# An antibody Fv against a Desulfurella copper chaperone

The target was a copper chaperone from Desulfurella, or possibly one domain of it. Its site comprised a helix bearing glutamine, histidine and lysine, together with neighbouring loops and strands.

Target sequence: MRVYVSGMSCQHCKIAVEKAFLAIEGVESVNVNLEDAYADVILKSKVEDKKFSDALVDTAYEVVKIEK

Starting Fv: VH: QVQLVQSGAEVKKPGASVKVSCKASGYTSTEPSANWMRQAPGQGLEWMGWIFPSDGETKYADKFQGRVTFTLDTSISTAYMELSRLRSDDTAVYYCARFDLDYEVIGYWGQGTLVTVSS VL: DVVMTQSPLSLPVTLGQPASISCRSSQSLVHSNGDIALHWYLQKPGQSPQLLIYKASNRASGVPDRFSGSGSGTDFTLKISRVEAEDVGVYYCMQDFTTRDTFGQGTKLEIK

Here is the predicted structure of the unmutated complex.
Amino acid sequence: MRVYVSGMSCQHCKIAVEKAFLAIEGVESVNVNLEDAYADVILKSKVEDKKFSDALVDTAYEVVKIEK
Amino acid sequence: QVQLVQSGAEVKKPGASVKVSCKASGYTSTEPSANWMRQAPGQGLEWMGWIFPSDGETKYADKFQGRVTFTLDTSISTAYMELSRLRSDDTAVYYCARFDLDYEVIGYWGQGTLVTVSS
Amino acid sequence: DVVMTQSPLSLPVTLGQPASISCRSSQSLVHSNGDIALHWYLQKPGQSPQLLIYKASNRASGVPDRFSGSGSGTDFTLKISRVEAEDVGVYYCMQDFTTRDTFGQGTKLEIK
Repeated sequence: MRVYVSGMSCQHCKIAVEKAFLAIEGVESVNVNLEDAYADVILKSKVEDKKFSDALVDTAYEVVKIEK
Repeated sequence: QVQLVQSGAEVKKPGASVKVSCKASGYTSTEPSANWMRQAPGQGLEWMGWIFPSDGETKYADKFQGRVTFTLDTSISTAYMELSRLRSDDTAVYYCARFDLDYEVIGYWGQGTLVTVSS
Repeated sequence: DVVMTQSPLSLPVTLGQPASISCRSSQSLVHSNGDIALHWYLQKPGQSPQLLIYKASNRASGVPDRFSGSGSGTDFTLKISRVEAEDVGVYYCMQDFTTRDTFGQGTKLEIK
């Protein structure tokens, strides 16, 4: 799945978003592309889309769109 | 206990290329971006760009775009910086640096690699 | 790129006296969550740079409490309350607010 994220303006932003999404139960891997502002997420079990938005609460980042 | 060990000093002629290696050890999980900087004699630090081990994504400083290439060998935790078409003003100490995940900033630096370009 | 401007560029100090280094950025370095993308490094003679202060005001592990950082927005300050001989070197501010890191010119601290 591909999760589009706004607010990733920095090198640290890639690490921060990858860490936040990897902490979600059922996420196997996360690969952020800074240039195109998305995260490619591989799941090992079903995960509600809301979990990705919830993972970024209190951060500078926001989920804009999820493509499956 | 993160350690970054760079390859040894190099002497090159104008027009040649140089490839500097940087081996990382001591990371317990996902390895962070590798950054490259240089410092000409008596001058300040200059950022050259970064590469992420996770996917190979790169960013090069505009000054080096077209002359520098970052690569990785993740099997040995080693990053490489290759600078081509060397000229005398490329004489500098080249540093690799890596992110400290606890502080969320570049916190580990290699020992530096002197590259001397002279005819 | 974000331009980082340090002053002074040369800072001779008497042992035991305070020192202050200014760093200014061409744009705000404050993220919407309040995190500050401004860091200080010390490069001692003949050594690689080492992290001193991260996120404007936080001391890295092992850094003496005589070092303090402050500021927000575009204006930042590094202070040393009492300079010691081991503090000699070049101090750099660095921003990582964007995907393109930039350093200040450096401030060379020397003992008078």

Every structure and binding outcome described here was computed, not measured. Numbering runs sequentially along each chain; antibody residues are labelled VH or VL, and unlabelled residues belong to the target.

## CDR-H2 and CDR-H3 at the helix

The first mutant was VH W50Q + L101M. In the parent (the best design so far, initially the starting Fv), VH Trp50 lay against Gln11 and Leu34, while VH Leu101 grazed Ile15. Predicted binding was reduced. No reliable pose emerged, so the contacts could not explain the loss.

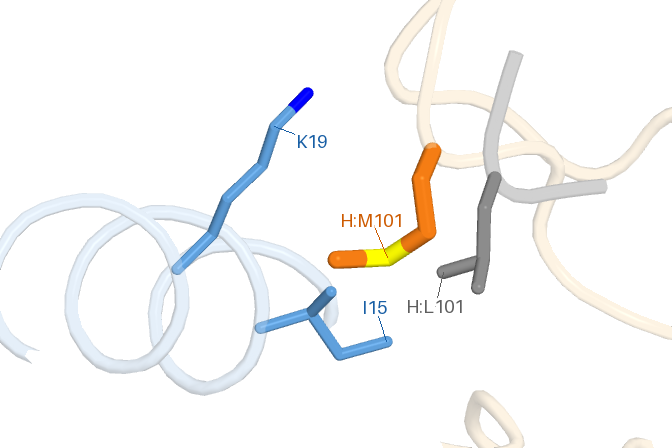
VH L101M near Ile15 and Lys19, with the old side chain gray, the new one orange and target residues blue. Here and below, any dashes link polar atoms that lie close in one sampled model; only those that persist from model to model count as bonds in the text.

VH F52I + L101W changed the same leucine along with VH Phe52, whose ring covered Gln11, Lys14 and Ile15. The mutant was inferior by the score. Its placement was uncertain, and the effects of the two mutations could not be separated.

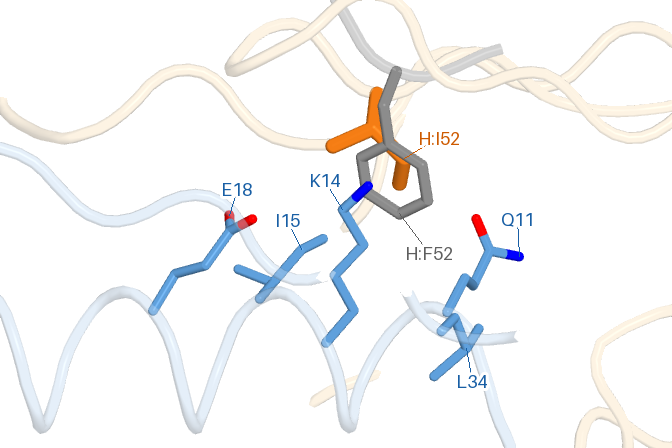
VH F52I with Gln11, Lys14, Ile15, Glu18 and Leu34.

## CDR-L3

VL F97L replaced a residue whose backbone hydrogen-bonded to Ser9. Predicted binding was essentially unchanged, and the parent was kept. Leucine made the same bond, presumably because it required only main-chain atoms.

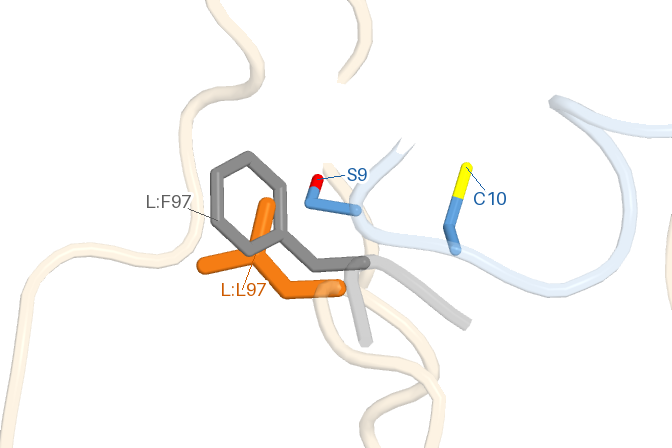
VL F97L beside Ser9 and Cys10.

VL D101R reversed the charge of an aspartate that hydrogen-bonded to Gln11. This mutant was predicted to bind worse. Arginine may have been too long or unsuitably charged, but the complex was too uncertain to tell.

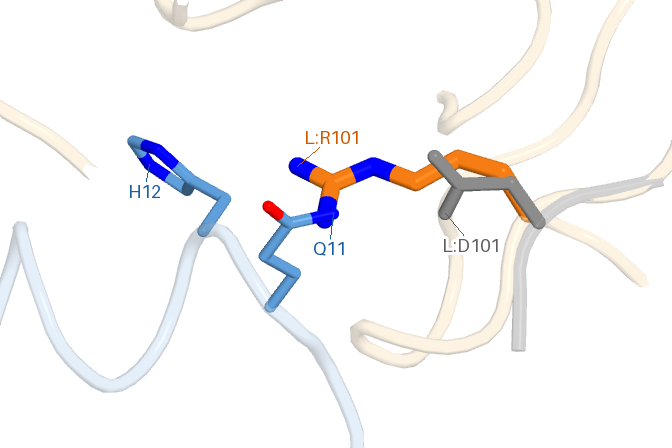
VL D101R laid onto the parent's pose, near Gln11 and His12.

## CDR-L1 and CDR-H2 at the flanks

VL S32R lengthened a serine that scarcely reached Ala60. Predicted binding improved, and the mutant became the parent. Arginine rested against Ala60, hydrogen-bonded to its backbone and formed a salt bridge with Glu62. The gain probably came from a positive charge on a side chain long enough to reach that carboxylate.

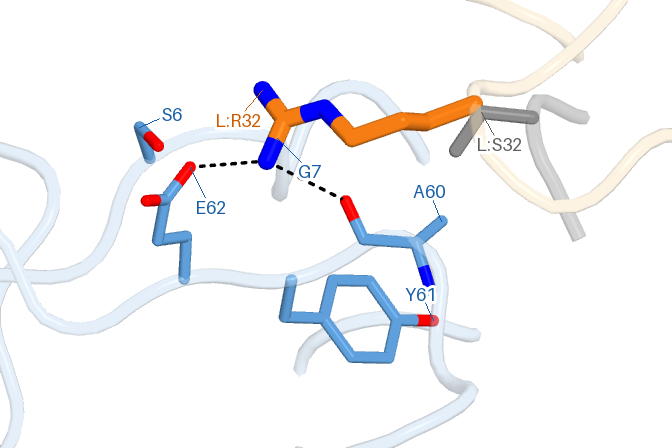
VL S32R with Ser6, Ala60, Tyr61 and Glu62.

VH D55E added one methylene to an aspartate that paired with Lys14 and touched Asn31. By the score, the result was inferior. Glutamate still touched Asn31, but the salt bridge disappeared, as did contact between VL Thr99 and Cys10. Preserving the charge apparently did not preserve the geometry of the ion pair.

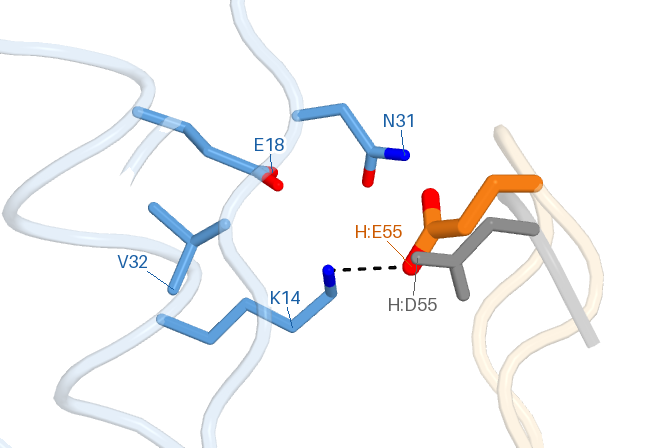
VH D55E with Lys14, Glu18 and Asn31.

VL N33D placed a charge on a side chain lying against Thr59 and Ala60. The mutant was predicted to bind about as well as the parent and was not carried forward. Both contacts persisted, suggesting that they depended on the shape that asparagine and aspartate share.

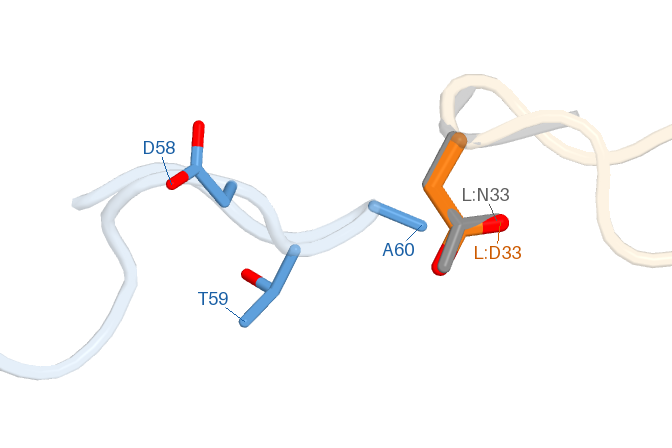
VL N33D beside Asp58, Thr59 and Ala60.

## The VH surface around Gln11

VH W50Y substituted a smaller aromatic ring for the tryptophan touching Gln11 and Leu34. The mutant was far superior by the score and became the parent. Tyrosine kept only the Gln11 contact, but VH Glu57 now lay against Leu34, and VL Thr99 gained both packing and a backbone hydrogen bond with Gln11. The smaller ring may have let its neighbours settle closer to the target.

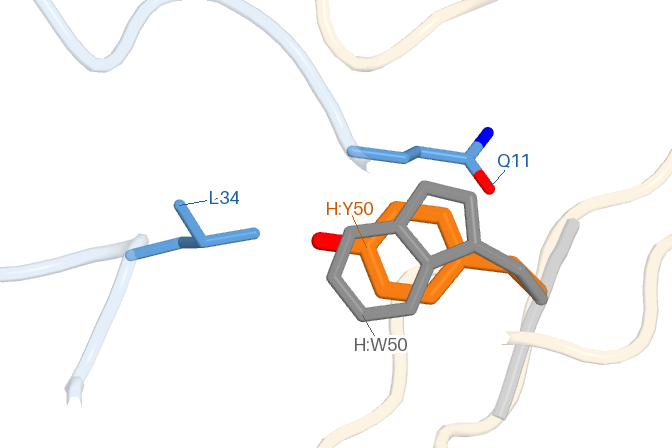
VH W50Y with Gln11 and Leu34.

VH A34V enlarged a residue with no consistent target contact. Predicted binding stayed about level, so alanine was retained. Valine did not engage the target either. Two contacts elsewhere, VH Glu57 with Leu34 and VL His31 with Ala60, were lost without evident cost.

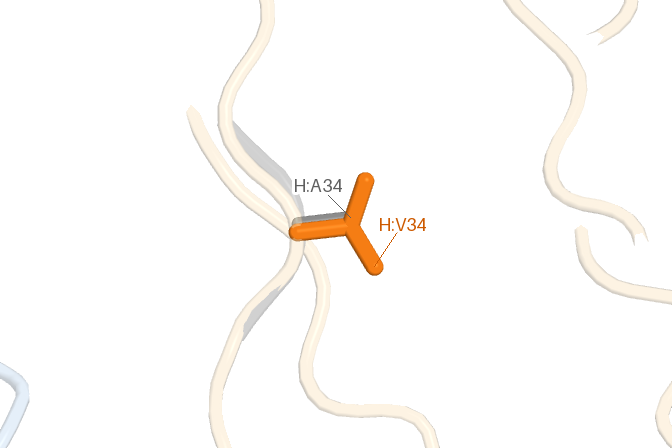
VH A34V, with no target residue near enough to be drawn.

## CDR-L1 and CDR-H3

VL R32S removed the arginine, which in this parent hydrogen-bonded to Ser6, touched Ala60 and paired with Glu62. The reversion reduced predicted binding. Serine only brushed Ala60, and VL His31 lost its contacts with Cys10 and Ala60. Arginine therefore seemed to help position the surrounding loop as well.

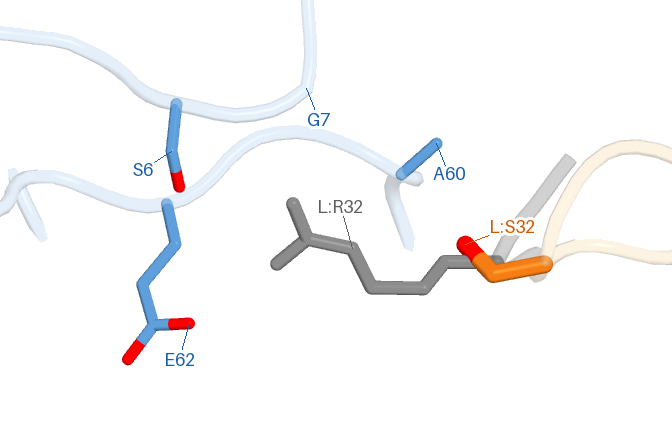
VL R32S with Ser6, Ala60 and Glu62.

In VH F99T, a small polar residue replaced a ring that leaned on His12. The mutant was predicted to bind worse. Threonine made no lasting target contact, probably because it was too short. VH Thr30 gained a contact with Ile15, while VL His31 lost one with Cys10.

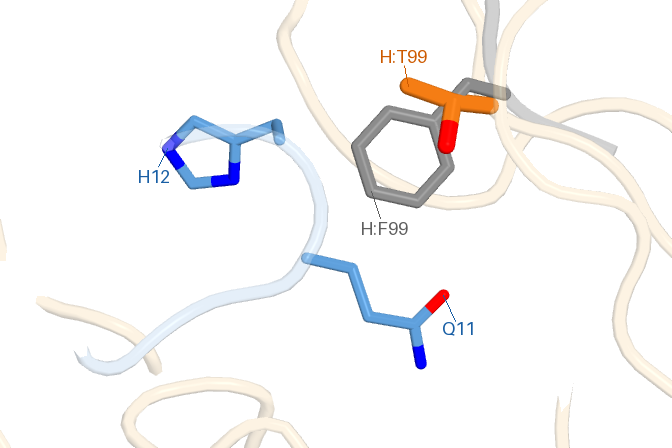
VH F99T near Gln11 and His12.

## The CDR-H2 rings

VH Y50N exchanged the tyrosine lying against Gln11 for a small amide. Predicted binding was greatly reduced. Asparagine hydrogen-bonded to Gln11, but the bonds from VH Ser33 and VL Thr99 to that glutamine vanished, along with the salt bridge between VH Lys59 and Glu35. One new hydrogen bond seemingly could not replace a ring that supported a wider network.

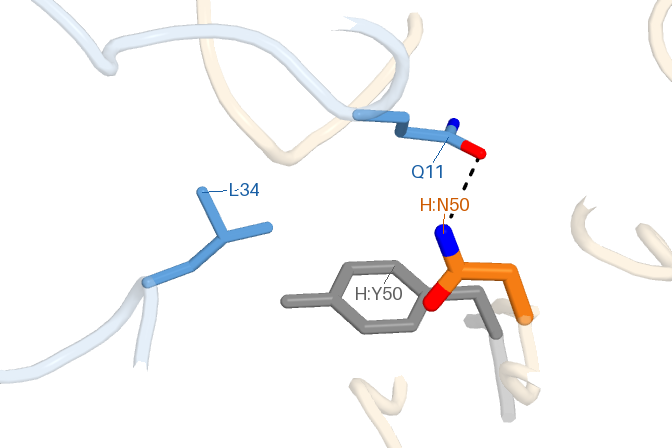
VH Y50N with Gln11 and Leu34.

VH Y50H + F52W altered both that tyrosine and the phenylalanine then touching Gln11, Lys14, Ile15 and Leu34. The pair was far inferior by the score. Histidine touched and hydrogen-bonded to Gln11, and tryptophan kept every partner but Leu34. VH Glu57, however, lost its salt bridge with Lys14 and its hold on Leu34. The loop may have shifted, although neither mutation could be blamed individually.

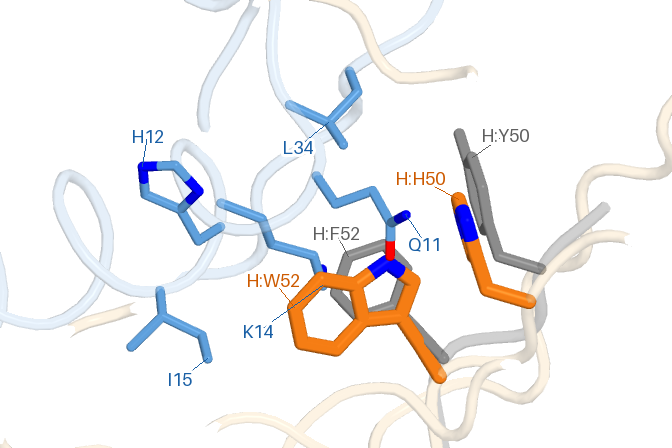
VH Y50H + F52W with Gln11, His12, Lys14, Ile15 and Leu34.

## CDR-L1 beside Ala60

VL R32I put a hydrophobic residue in place of the arginine engaging Ser6, Ala60 and Glu62. This mutant was predicted to bind far worse. Isoleucine retained only the Ala60 contact, and VL His31 lost its own contact with that alanine. Together with the serine result, this suggested that arginine's polar interactions mattered more than its packing.

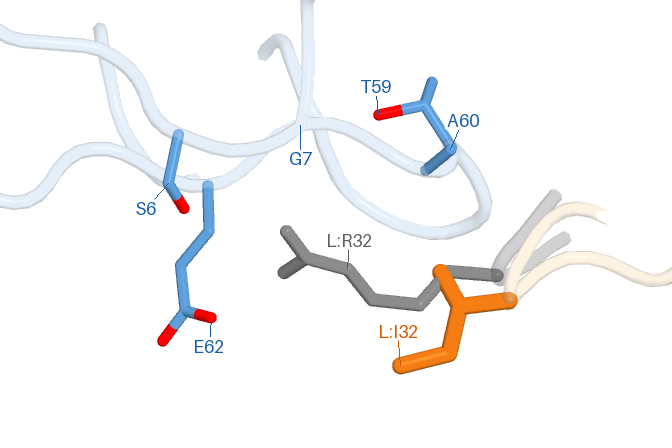
VL R32I with Ser6, Thr59, Ala60 and Glu62.

## VH and VL loops around the helix

VH P32S + VL D101P changed a proline that grazed Ile15 and the aspartate bonded to Gln11. Predicted binding improved, and both mutations entered the parent. Serine still only grazed Ile15, and the new proline lightly touched Gln11. VH Phe99 switched from His12 to Gln11, while VL Thr99 stopped packing against that glutamine. The aspartate's hydrogen bond was thus dispensable here, but the contacts did not clearly explain the gain, and neither mutation was tested alone.

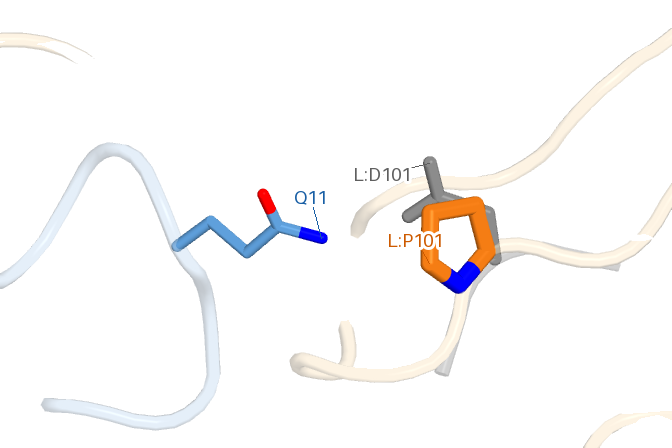
VL D101P beside Gln11.

VH Y50W + D55I replaced the tyrosine against Gln11 and an aspartate that paired with Lys14, hydrogen-bonded to Asn31 and lay near the like-charged Glu18. The combination was inferior by the score. Tryptophan still touched Gln11, but isoleucine hardly reached Asn31, and VH Glu57 lost its bonds to Lys14 and the Leu34 backbone. Any relief of repulsion from Glu18 was apparently outweighed, though either mutation could have contributed.

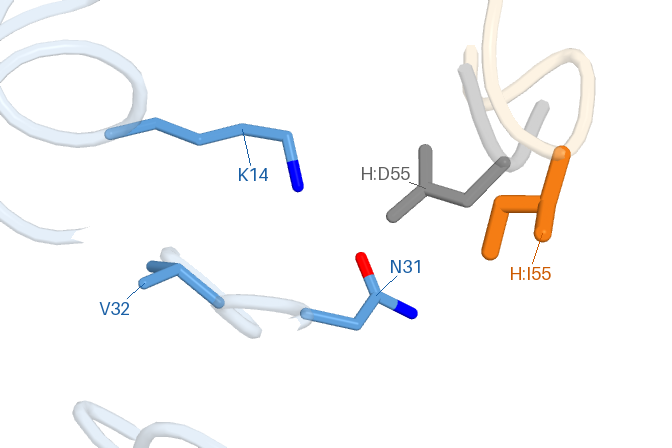
VH D55I with Lys14, Asn31 and Val32.

VL F97L was made again in the current parent, where the phenylalanine backbone still bonded to Ser9. Predicted binding was reduced. Leucine merely brushed Ser9 and Cys10. Although VH Glu104 gained a hydrogen bond to His12, VL His31, VL Arg32 and VL Asn33 lost their links to Cys10, Glu62 and Thr59, respectively. The same mutation had been neutral earlier, so its effect appeared to depend on the surrounding sequence.

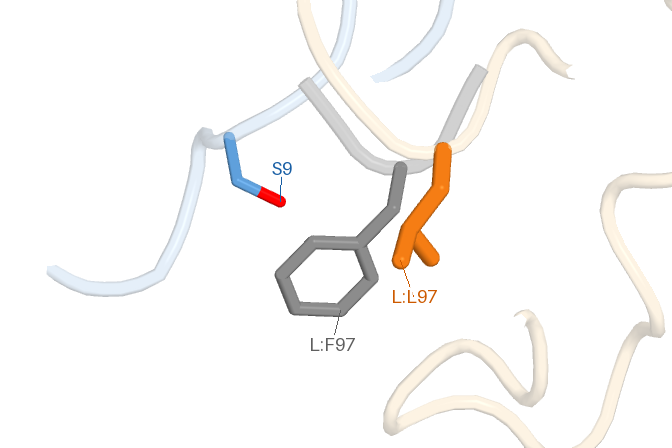
VL F97L beside Ser9.

## The whole interface

The best design carried VH P32S + W50Y and VL S32R + D101P. Its interface was modelled with confidence, and it was predicted to bind far better than the starting Fv.

Final Fv: VH: QVQLVQSGAEVKKPGASVKVSCKASGYTSTESSANWMRQAPGQGLEWMGYIFPSDGETKYADKFQGRVTFTLDTSISTAYMELSRLRSDDTAVYYCARFDLDYEVIGYWGQGTLVTVSS VL: DVVMTQSPLSLPVTLGQPASISCRSSQSLVHRNGDIALHWYLQKPGQSPQLLIYKASNRASGVPDRFSGSGSGTDFTLKISRVEAEDVGVYYCMQDFTTRPTFGQGTKLEIK

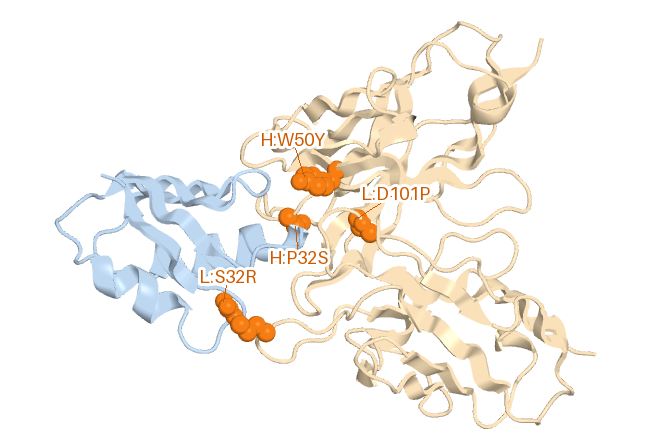
The final complex, with the target pale blue, the Fv pale orange and side chains that differ from the start as orange spheres.

The predictions favored a binder that surrounded Gln11 with aromatic rings (VH Tyr50, VH Phe52 and VH Phe99) and hydrogen-bond partners (VH Ser33, VH Asn35 and the VL Thr99 backbone). On the flanks they favored complementary charges of suitable reach: VH Asp55 and VH Glu57 for Lys14, and VL Arg32 for Glu62. The backbones of VL Phe97 and VL Thr99 held Ser9, and proline at VL 101 was favored in combination with serine at VH 32.

They disfavored tryptophan or a small polar residue in place of VH Tyr50, a longer acid at VH 55, threonine at VH 99, serine or isoleucine at VL 32, arginine at VL 101 and, in the final background, leucine at VL 97.